# Minibinder variants against a bacterial RNase H type-1 domain-containing protein

Target sequence: MHEVSIFIESTWRGPARRDGVAMWLVECKRGDRLDTRQGFVHVKEGTETQGNLMAMINAFYILKKPCRALVFTKCSHILISMQQEWPKEWQESGWINAKGKPVKNAELWKMLIEKGKGHTYTLKDDHHEYENVMQSELRKELESWKNTEK

Starting binder: DSFFFKLAFRLRSASPEEREELLEEFISEYNKYAKENKEPPLSREIQEDFKKAVLKESKSGDAFELVNLLEFFLQLAKNAEKGGGFSDFDFN

The predicted pose of the binder on its target:
């Protein structure tokens, strides 16, 4: 089983809906070789949770074989939801939350769970070596995207 | 943009049968456009995930969330072309 690291960063600050960008970076070390892949997700008037879920889904889509993954994210809602095993409860309830309402972002959560099934992964909120460069790239990407939105 | 909002409104107002037809039409037109512009077509995996998620979301009546989902799937297809692509990223 291949060991990989997945780093998720985004532009959202605070809870308000806004135009934002999330970035995913997948790293695999093979002896002295380092292989990485990366990409961006643009979300108009979205939330931090939406952008981070989309970036995580995207990263899992590129994994062609079972991996053991260490996933770095600062999105507390995703971290707490996974720690409390709420997705399991949602699957059992038919995607209805404890208040009897449809789970927010249910389709994205379903996709994340489905694409993660073939892998073993752990979420972490620790600092990582790519934080500064990824935030710099996110800032440039958001600016570039805004300039092409005439 | 206006194209995705128009598609979202058509999907929301359509019957279940019409929704399936609209999605198949969209996928066909996108794949034709991608071929003509040397961009990757939607993979079978993405097409199936797209239809499943969009049909469910179109029932919600929230056009803005539906547009975001449509745009997300296009971004998945584009990421598949460059090192972010599902067929090119093989860890063996």
């Amino acid at each position: 089983m291949h060991e990989v690291s997945i780093f998720i960063e985004s532009t959202w600050r605070g809870p308000a809906r806004r135009d934002g960008v999330a970035m995913w970076l997948v790293e695999c070390k093979r002896g002295d070789r380092l292989d990485t892949r990366q990409g961006f997700v643009h979300v108009k008037e979205g939330t931090e949770t939406q952008g981070n879920l989309m970036a995580m889904i995207n990263a899992f889509y590129i994994l062609k074989k079972p991996c053991r993954a260490l996933v770095f994210t600062k999105c507390s809602h995703i971290l707490i939801s996974m720690q409390q095993e709420w997705p399991k409860e949602w699957q059992e309830s038919g995607w209805i939350n404890a208040k009897g309402k449809p789970v927010k972002n249910a389709e994205l959560w379903k996709m994340l769970i489905e694409k993660g099934k073939g892998h073993t992964y752990t979420l972490k909120d620790d600092h990582h070596e790519y934080e500064n460069v990824m935030q710099s790239e996110l800032r440039k990407e958001l600016e570039s995207w805004k300039n092409t939105e005439k | 943009d206006s194209f995705f909002f128009k598609l979202a409104f058509r999907l929301r107002s359509a019957s279940p049968e019409e929704r399936e037809e609209l999605l198949e039409e969209f996928i066909s037109e996108y794949n034709k456009y991608a071929k003509e512009n040397k961009e990757p077509p939607l993979s079978r995996e993405i097409q199936e995930d797209f239809k499943k998620a969009v049909l469910k979301e179109s029932k919600s009546g929230d056009a803005f969330e539906l547009v975001n989902l449509l745009e997300f799937f296009l971004q998945l297809a584009k990421n598949a072309e460059k090192g972010g692509g599902f067929s090119d990223f093989d860890f063996n």

All structures and binding outcomes here come from computation, and none from experiment.

## L76->F + G85->R

L76->F + G85->R ranks far worse than the starting design, the first incumbent. Binder L76 packs against target N58 and Y61, while G85 has no steady contact. The variant has no reliable pose, so crowding by the larger ring is only a guess.

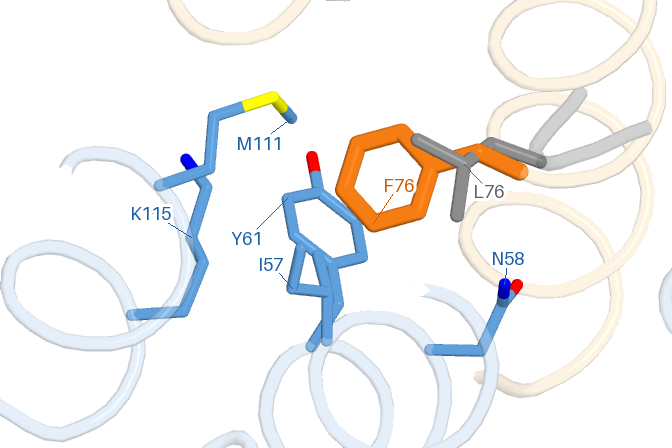
L76->F near target N58, Y61 and M111, with the old side chain gray, the new one orange and target residues blue. These views use one predicted model apiece and draw its polar contacts as dashes; the text follows the consensus of the predictions, so the two can differ.

## L76->M + D90->S

With L76->M + D90->S, the modelled interface deteriorates. Methionine keeps leucine's packing on target N58 and Y61, and neither residue at binder position 90 makes steady contact. The contacts leave this loss unexplained.

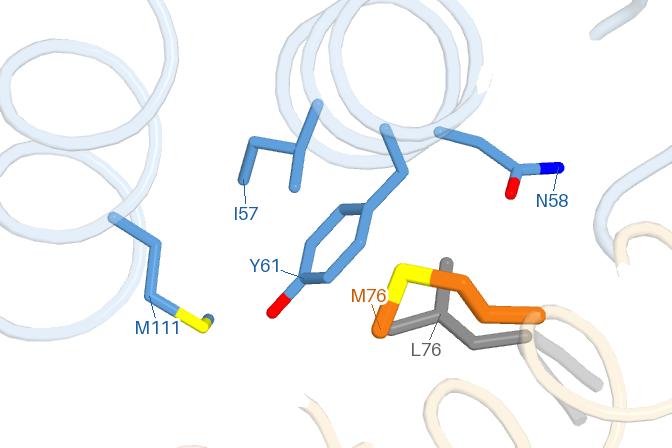
L76->M beside target I57, N58, Y61 and M111.

## K56->R + L76->I

K56->R + L76->I ranks level with the incumbent, which stays. Arginine adds salt bridges to target E107 and E114 but, like lysine, sits near the positive K110. Isoleucine keeps target Y61 and loses N58 as the pose shifts. Gains and losses may cancel.

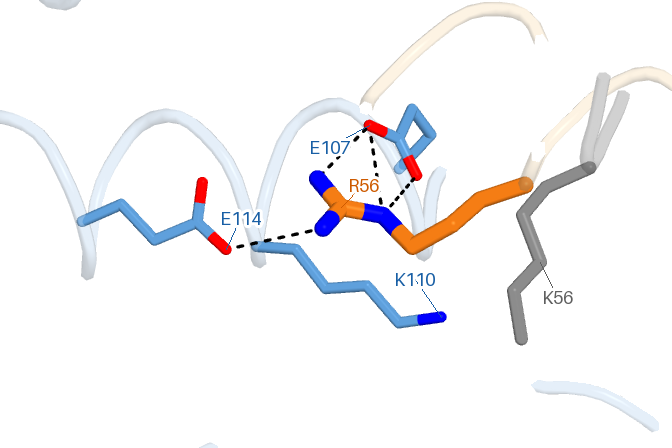
K56->R with target E107, K110 and E114.

## E45->L + G84->S

By the model, E45->L + G84->S is much less likely to bind. No dependable pose emerges. Leucine cannot replace binder E45's salt bridge to target K115, a plausible cause, though serine also restricts a flexible loop position that grazes target R37 and I62.

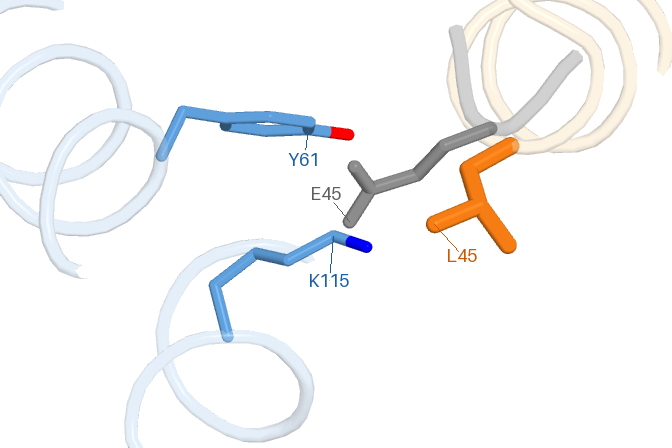
E45->L near target Y61 and K115.

## K56->A + D90->F

K56->A + D90->F outperforms in silico and becomes the incumbent. Alanine still touches target E107 without putting a positive charge beside K110. Phenylalanine packs on target V4, C28 and L63, where aspartate had no steady partner. The pose shifts, and binder F64 loses target K44. Either charge relief or new hydrophobic packing could account for the gain.

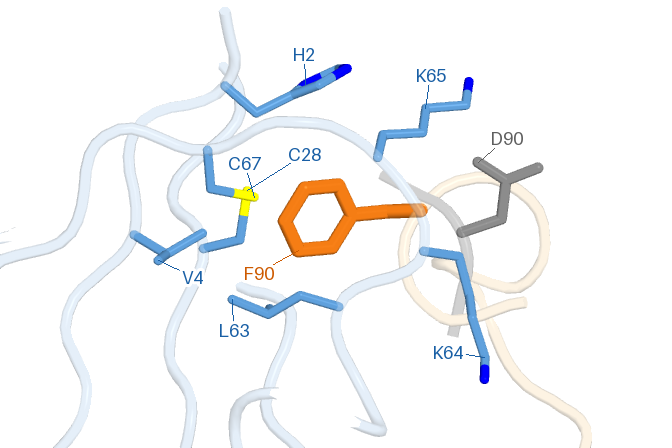
D90->F among target residues including V4, C28 and L63.

## D49->E + F89->Q

D49->E + F89->Q is expected to reduce affinity sharply. On helix 3, binder D49 hydrogen-bonds to target Y61 and forms a salt bridge with K115. Glutamate keeps the charge but loses both bonds, suggesting that length matters. Q89 only brushes target R33 and D35, and binder Q75 and N79 lose contacts.

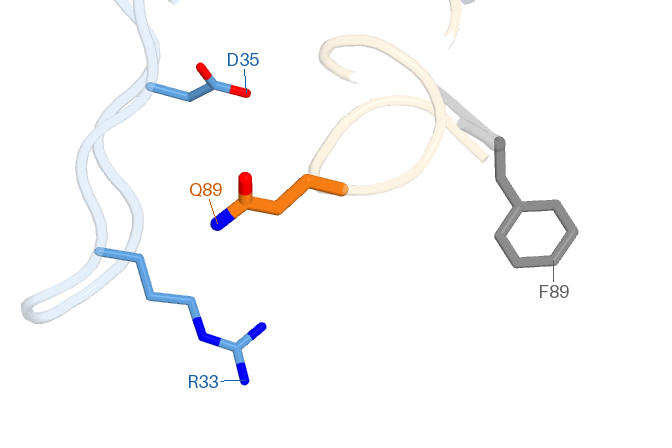
F89->Q near target R33 and D35, with the old binder laid onto the new pose.

## F72->K + F86->P

F72->K + F86->P underperforms badly in silico. Binder F72 occupies a hydrophobic patch of target V41, M54, I57, L108 and M111, where a charge would probably be costly. Proline may also distort helix 5 at the lightly engaged position 86. The predicted pose is too uncertain to show either effect.

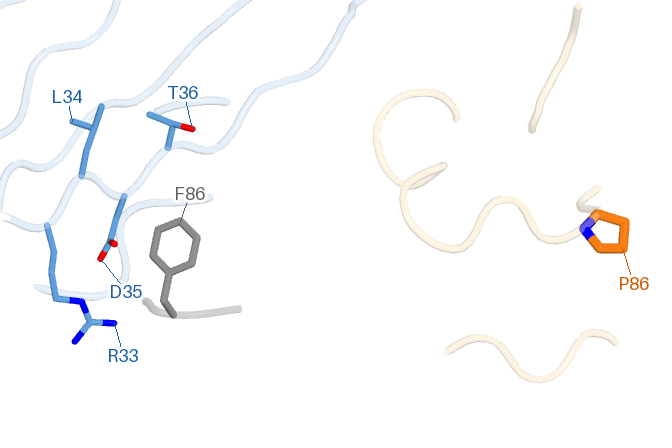
F86->P near target D35 and T36, with the variant laid onto the earlier pose.

## E45->L + D49->L

The modelled interface deteriorates severely with E45->L + D49->L. The changes remove both binder carboxylates that pair with target K115, along with the hydrogen bond to Y61, and no credible pose remains. This site appears to need polar partners.

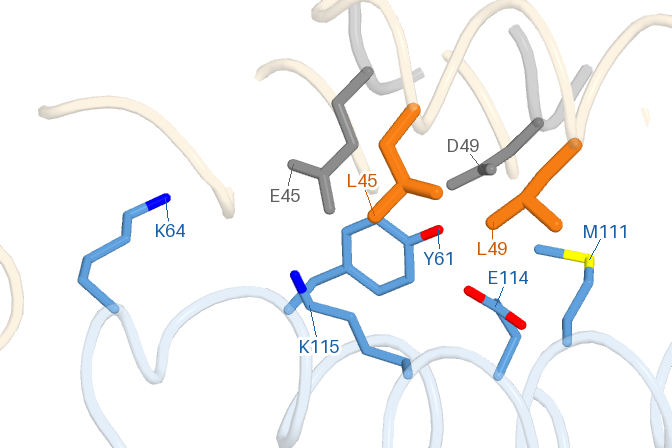
E45->L + D49->L near target Y61, M111 and K115.

## F90->A + F91->L

F90->A + F91->L leaves the ranking about the same and is not kept. Binder position 90 loses its packing on target V4, C28 and L63, and position 91 loses its faint contacts. The F90 ring seems dispensable here, which cautions against crediting it for the earlier gain.

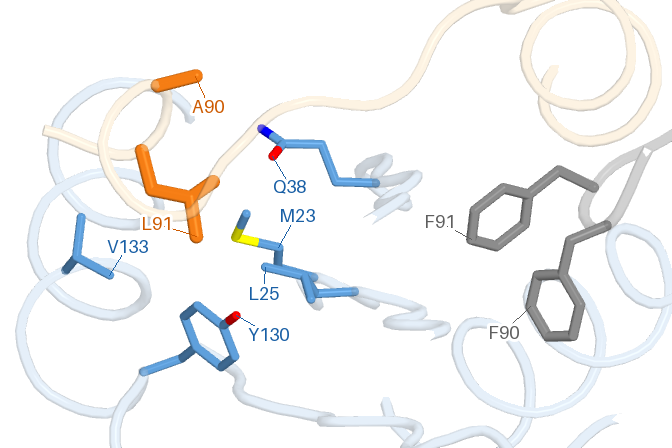
F90->A + F91->L with target M23, L25, Q38, Y130 and V133, the old binder laid onto the new pose.

## Q75->E + F89->S

Q75->E + F89->S performs much like the incumbent in silico and is set aside. Glutamate preserves glutamine's packing on target V41 and H42 and its bond to the H42 backbone, adding another hydrogen bond to H42. S89 merely grazes target R30. The pose shifts, and binder N79 loses packing on target N58, perhaps offsetting the new bond.

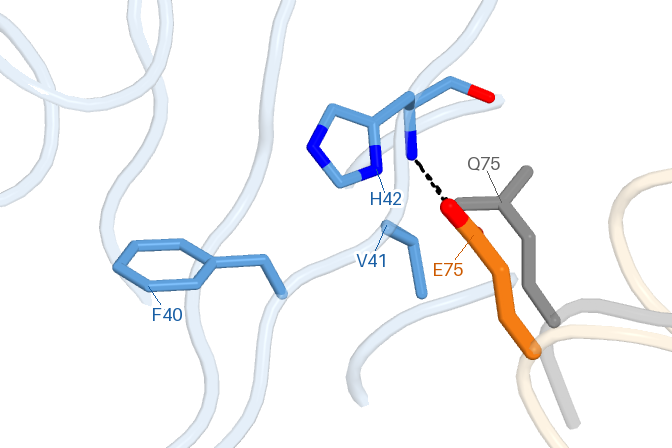
Q75->E beside target F40, V41 and H42.

## D49->E + N79->S

D49->E + N79->S ranks far worse. In a shifted pose, E49 again fails to bond with target Y61 or K115. The shorter S79 keeps a hydrogen bond to target N58 but gives up packing on W24 and N58 and a bond to the F40 backbone. Both changes may contribute.

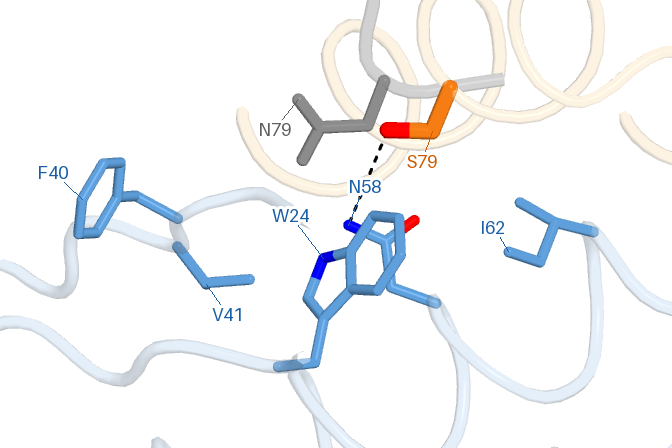
N79->S with target W24, F40 and N58.

## K52->F + F86->W

The model finds K52->F + F86->W far less likely to bind. Binder position 52 only skims target E107 with either residue. Tryptophan gains packing on target T36 and R37, but binder F72 loses target M111, and Q75 loses packing on V41 and H42. The bulkier ring may unsettle helix 4 at the centre of the interface.

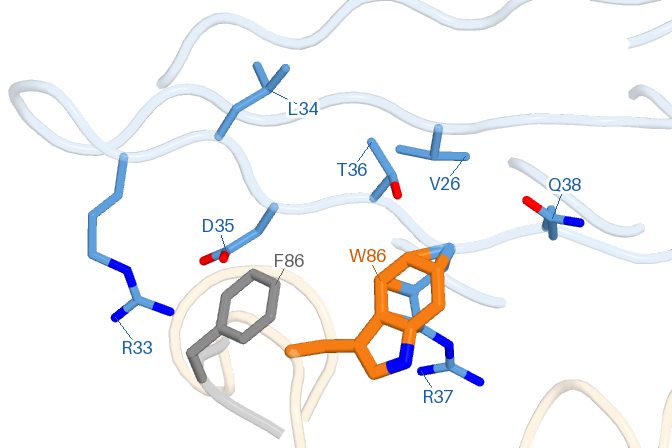
F86->W near target D35, T36 and R37.

## S60->T + A80->I

S60->T + A80->I improves the modelled interface and is carried forward. Binder position 60 has no steady contact before or after. A80 hardly reaches target I62, whereas isoleucine packs on both Y61 and I62. Filling this hydrophobic space is the likelier explanation, although the changes are not separated. Binder I46, F72 and N79 lose packing on target Y61, V41 and N58, respectively.

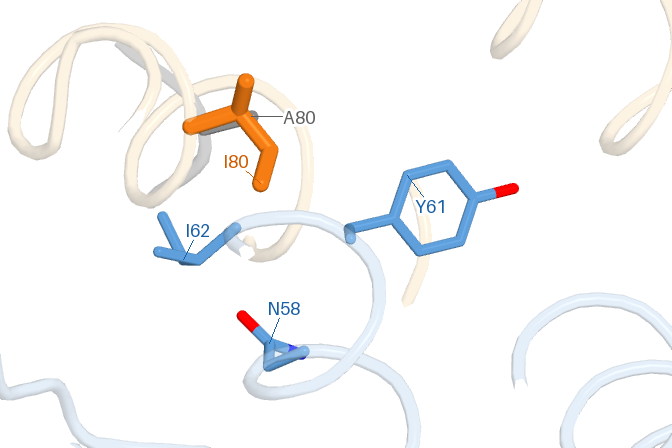
A80->I beside target N58, Y61 and I62.

## D49->M + S87->R

A large drop in affinity is predicted for D49->M + S87->R. Methionine packs on target Y61 and M111, but that apparently cannot replace aspartate's hydrogen bond and salt bridge. R87, like serine, finds no steady partner. Binder I80 also loses target I62, and G83 loses its bond to target R37.

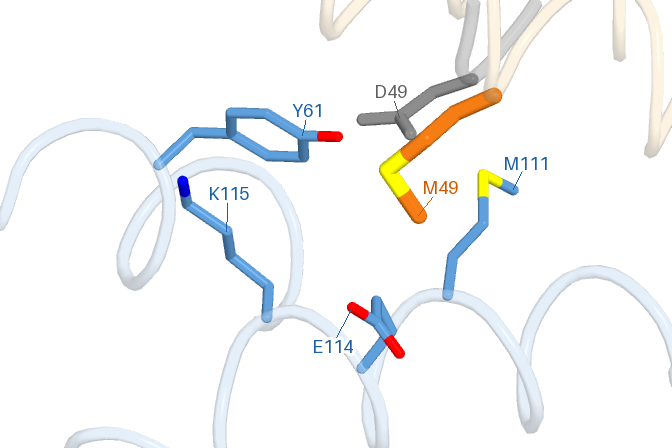
D49->M with target Y61, M111 and K115.

## E57->P + F64->L

E57->P + F64->L falls far below the incumbent in silico. Binder E57 scarcely touches target E107, but proline could break helix 3. Leucine offers less surface than binder F64, which rests on target K44 and E45. With no trustworthy pose, the cause stays open.

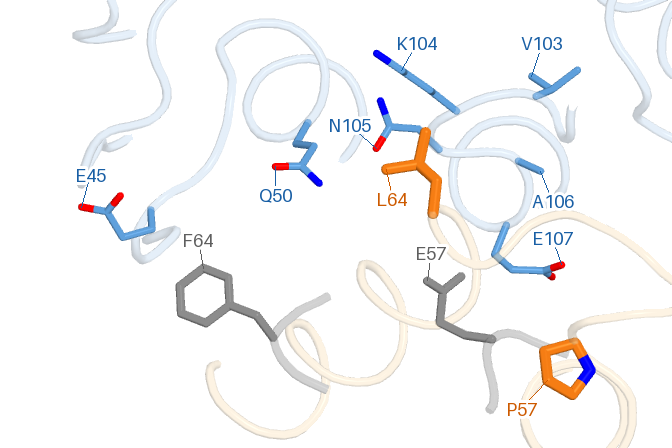
E57->P + F64->L near target E45, Q50 and E107, with the variant laid onto the earlier pose.

## L76->M + F86->L

L76->M + F86->L leaves predicted affinity about unchanged, so the incumbent stays. M76 again keeps target N58 and Y61. L86 extends packing from target R37 to D35 and T36, and binder F72, F90 and F91 gain contacts, to no net benefit. Methionine appears tolerable at position 76 in this setting.

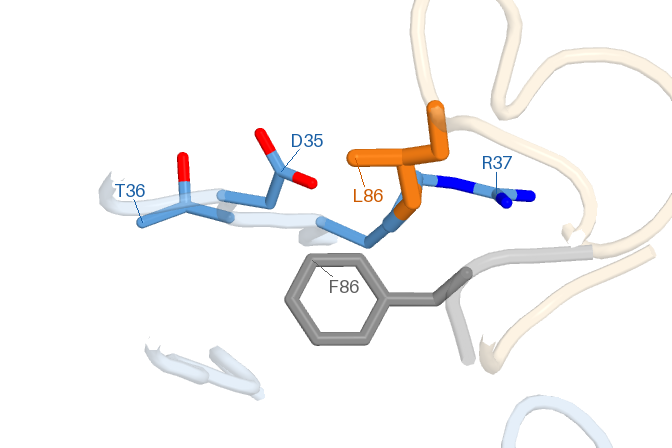
F86->L near target D35, T36 and R37, with the old binder laid onto the new pose.

## D49->S + F90->Q

D49->S + F90->Q underperforms in silico. Serine keeps the hydrogen bond to target Y61 but cannot form the K115 salt bridge. Q90 trades packing on target C28 for glancing contacts, and binder I80 loses target I62. Since removing F90 was tolerated earlier, the missing charge is the stronger suspect.

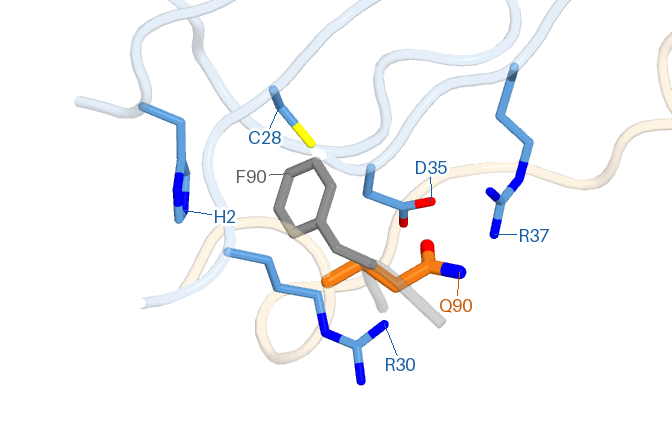
F90->Q with target C28, R30, D35 and R37.

## P16->D + G83->N

P16->D + G83->N is expected to enhance affinity and is kept. Binder position 16, on helix 2, has no steady contact either way. G83 offers only a backbone hydrogen bond to target R37, whereas asparagine packs on R37 and I62 and bonds to the Q38 backbone. That closer fit probably helps, though neither change is tested alone.

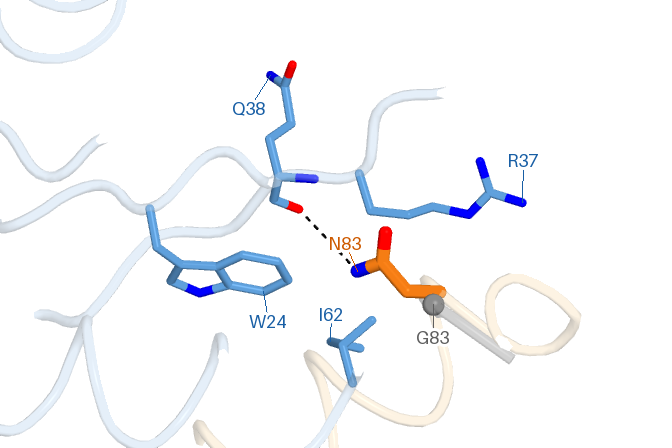
G83->N among target W24, R37, Q38 and I62.

## The final design

The best design carries P16->D + K56->A + S60->T + A80->I + G83->N + D90->F. It ranks far better than the start, with a confidently predicted interface.

Final binder: DSFFFKLAFRLRSASDEEREELLEEFISEYNKYAKENKEPPLSREIQEDFKKAVLAESKTGDAFELVNLLEFFLQLAKNIEKNGGFSDFFFN

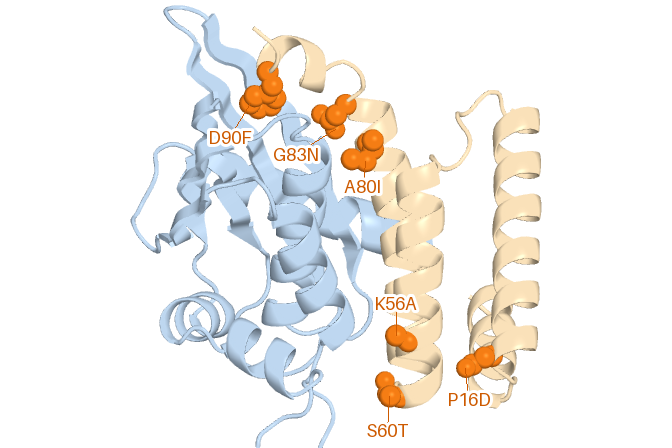
The final complex, with the target pale blue, the binder pale orange and side chains that differ from the start as orange spheres.

## What this target wants

The predictions favor hydrophobic packing from binder helix 4: F72 against target M54, I57, L108 and M111, a leucine-sized residue at 76 against N58 and Y61, and I80 against Y61 and I62. Polar side chains accompany it. Binder Q75 (or glutamate), N79 and N83 bond to the target backbone at H42, F40 and Q38. Binder E65 pairs with target R17, and N68 bonds to the K44 backbone, though neither is varied.

On helix 3, the model favors binder E45 and D49 facing target Y61 and K115. Every variant replacing either ranks worse, even with glutamate at 49. Alanine suffices at binder position 56, and positions 89 to 91 appear more forgiving.

Because the changes come in pairs, individual effects remain inferences. With that limit, the predictions argue against losing the acidic pair, placing a charge at 72, enlarging 76 to phenylalanine or 86 to tryptophan, shortening N79, or putting proline into helices 3 and 5.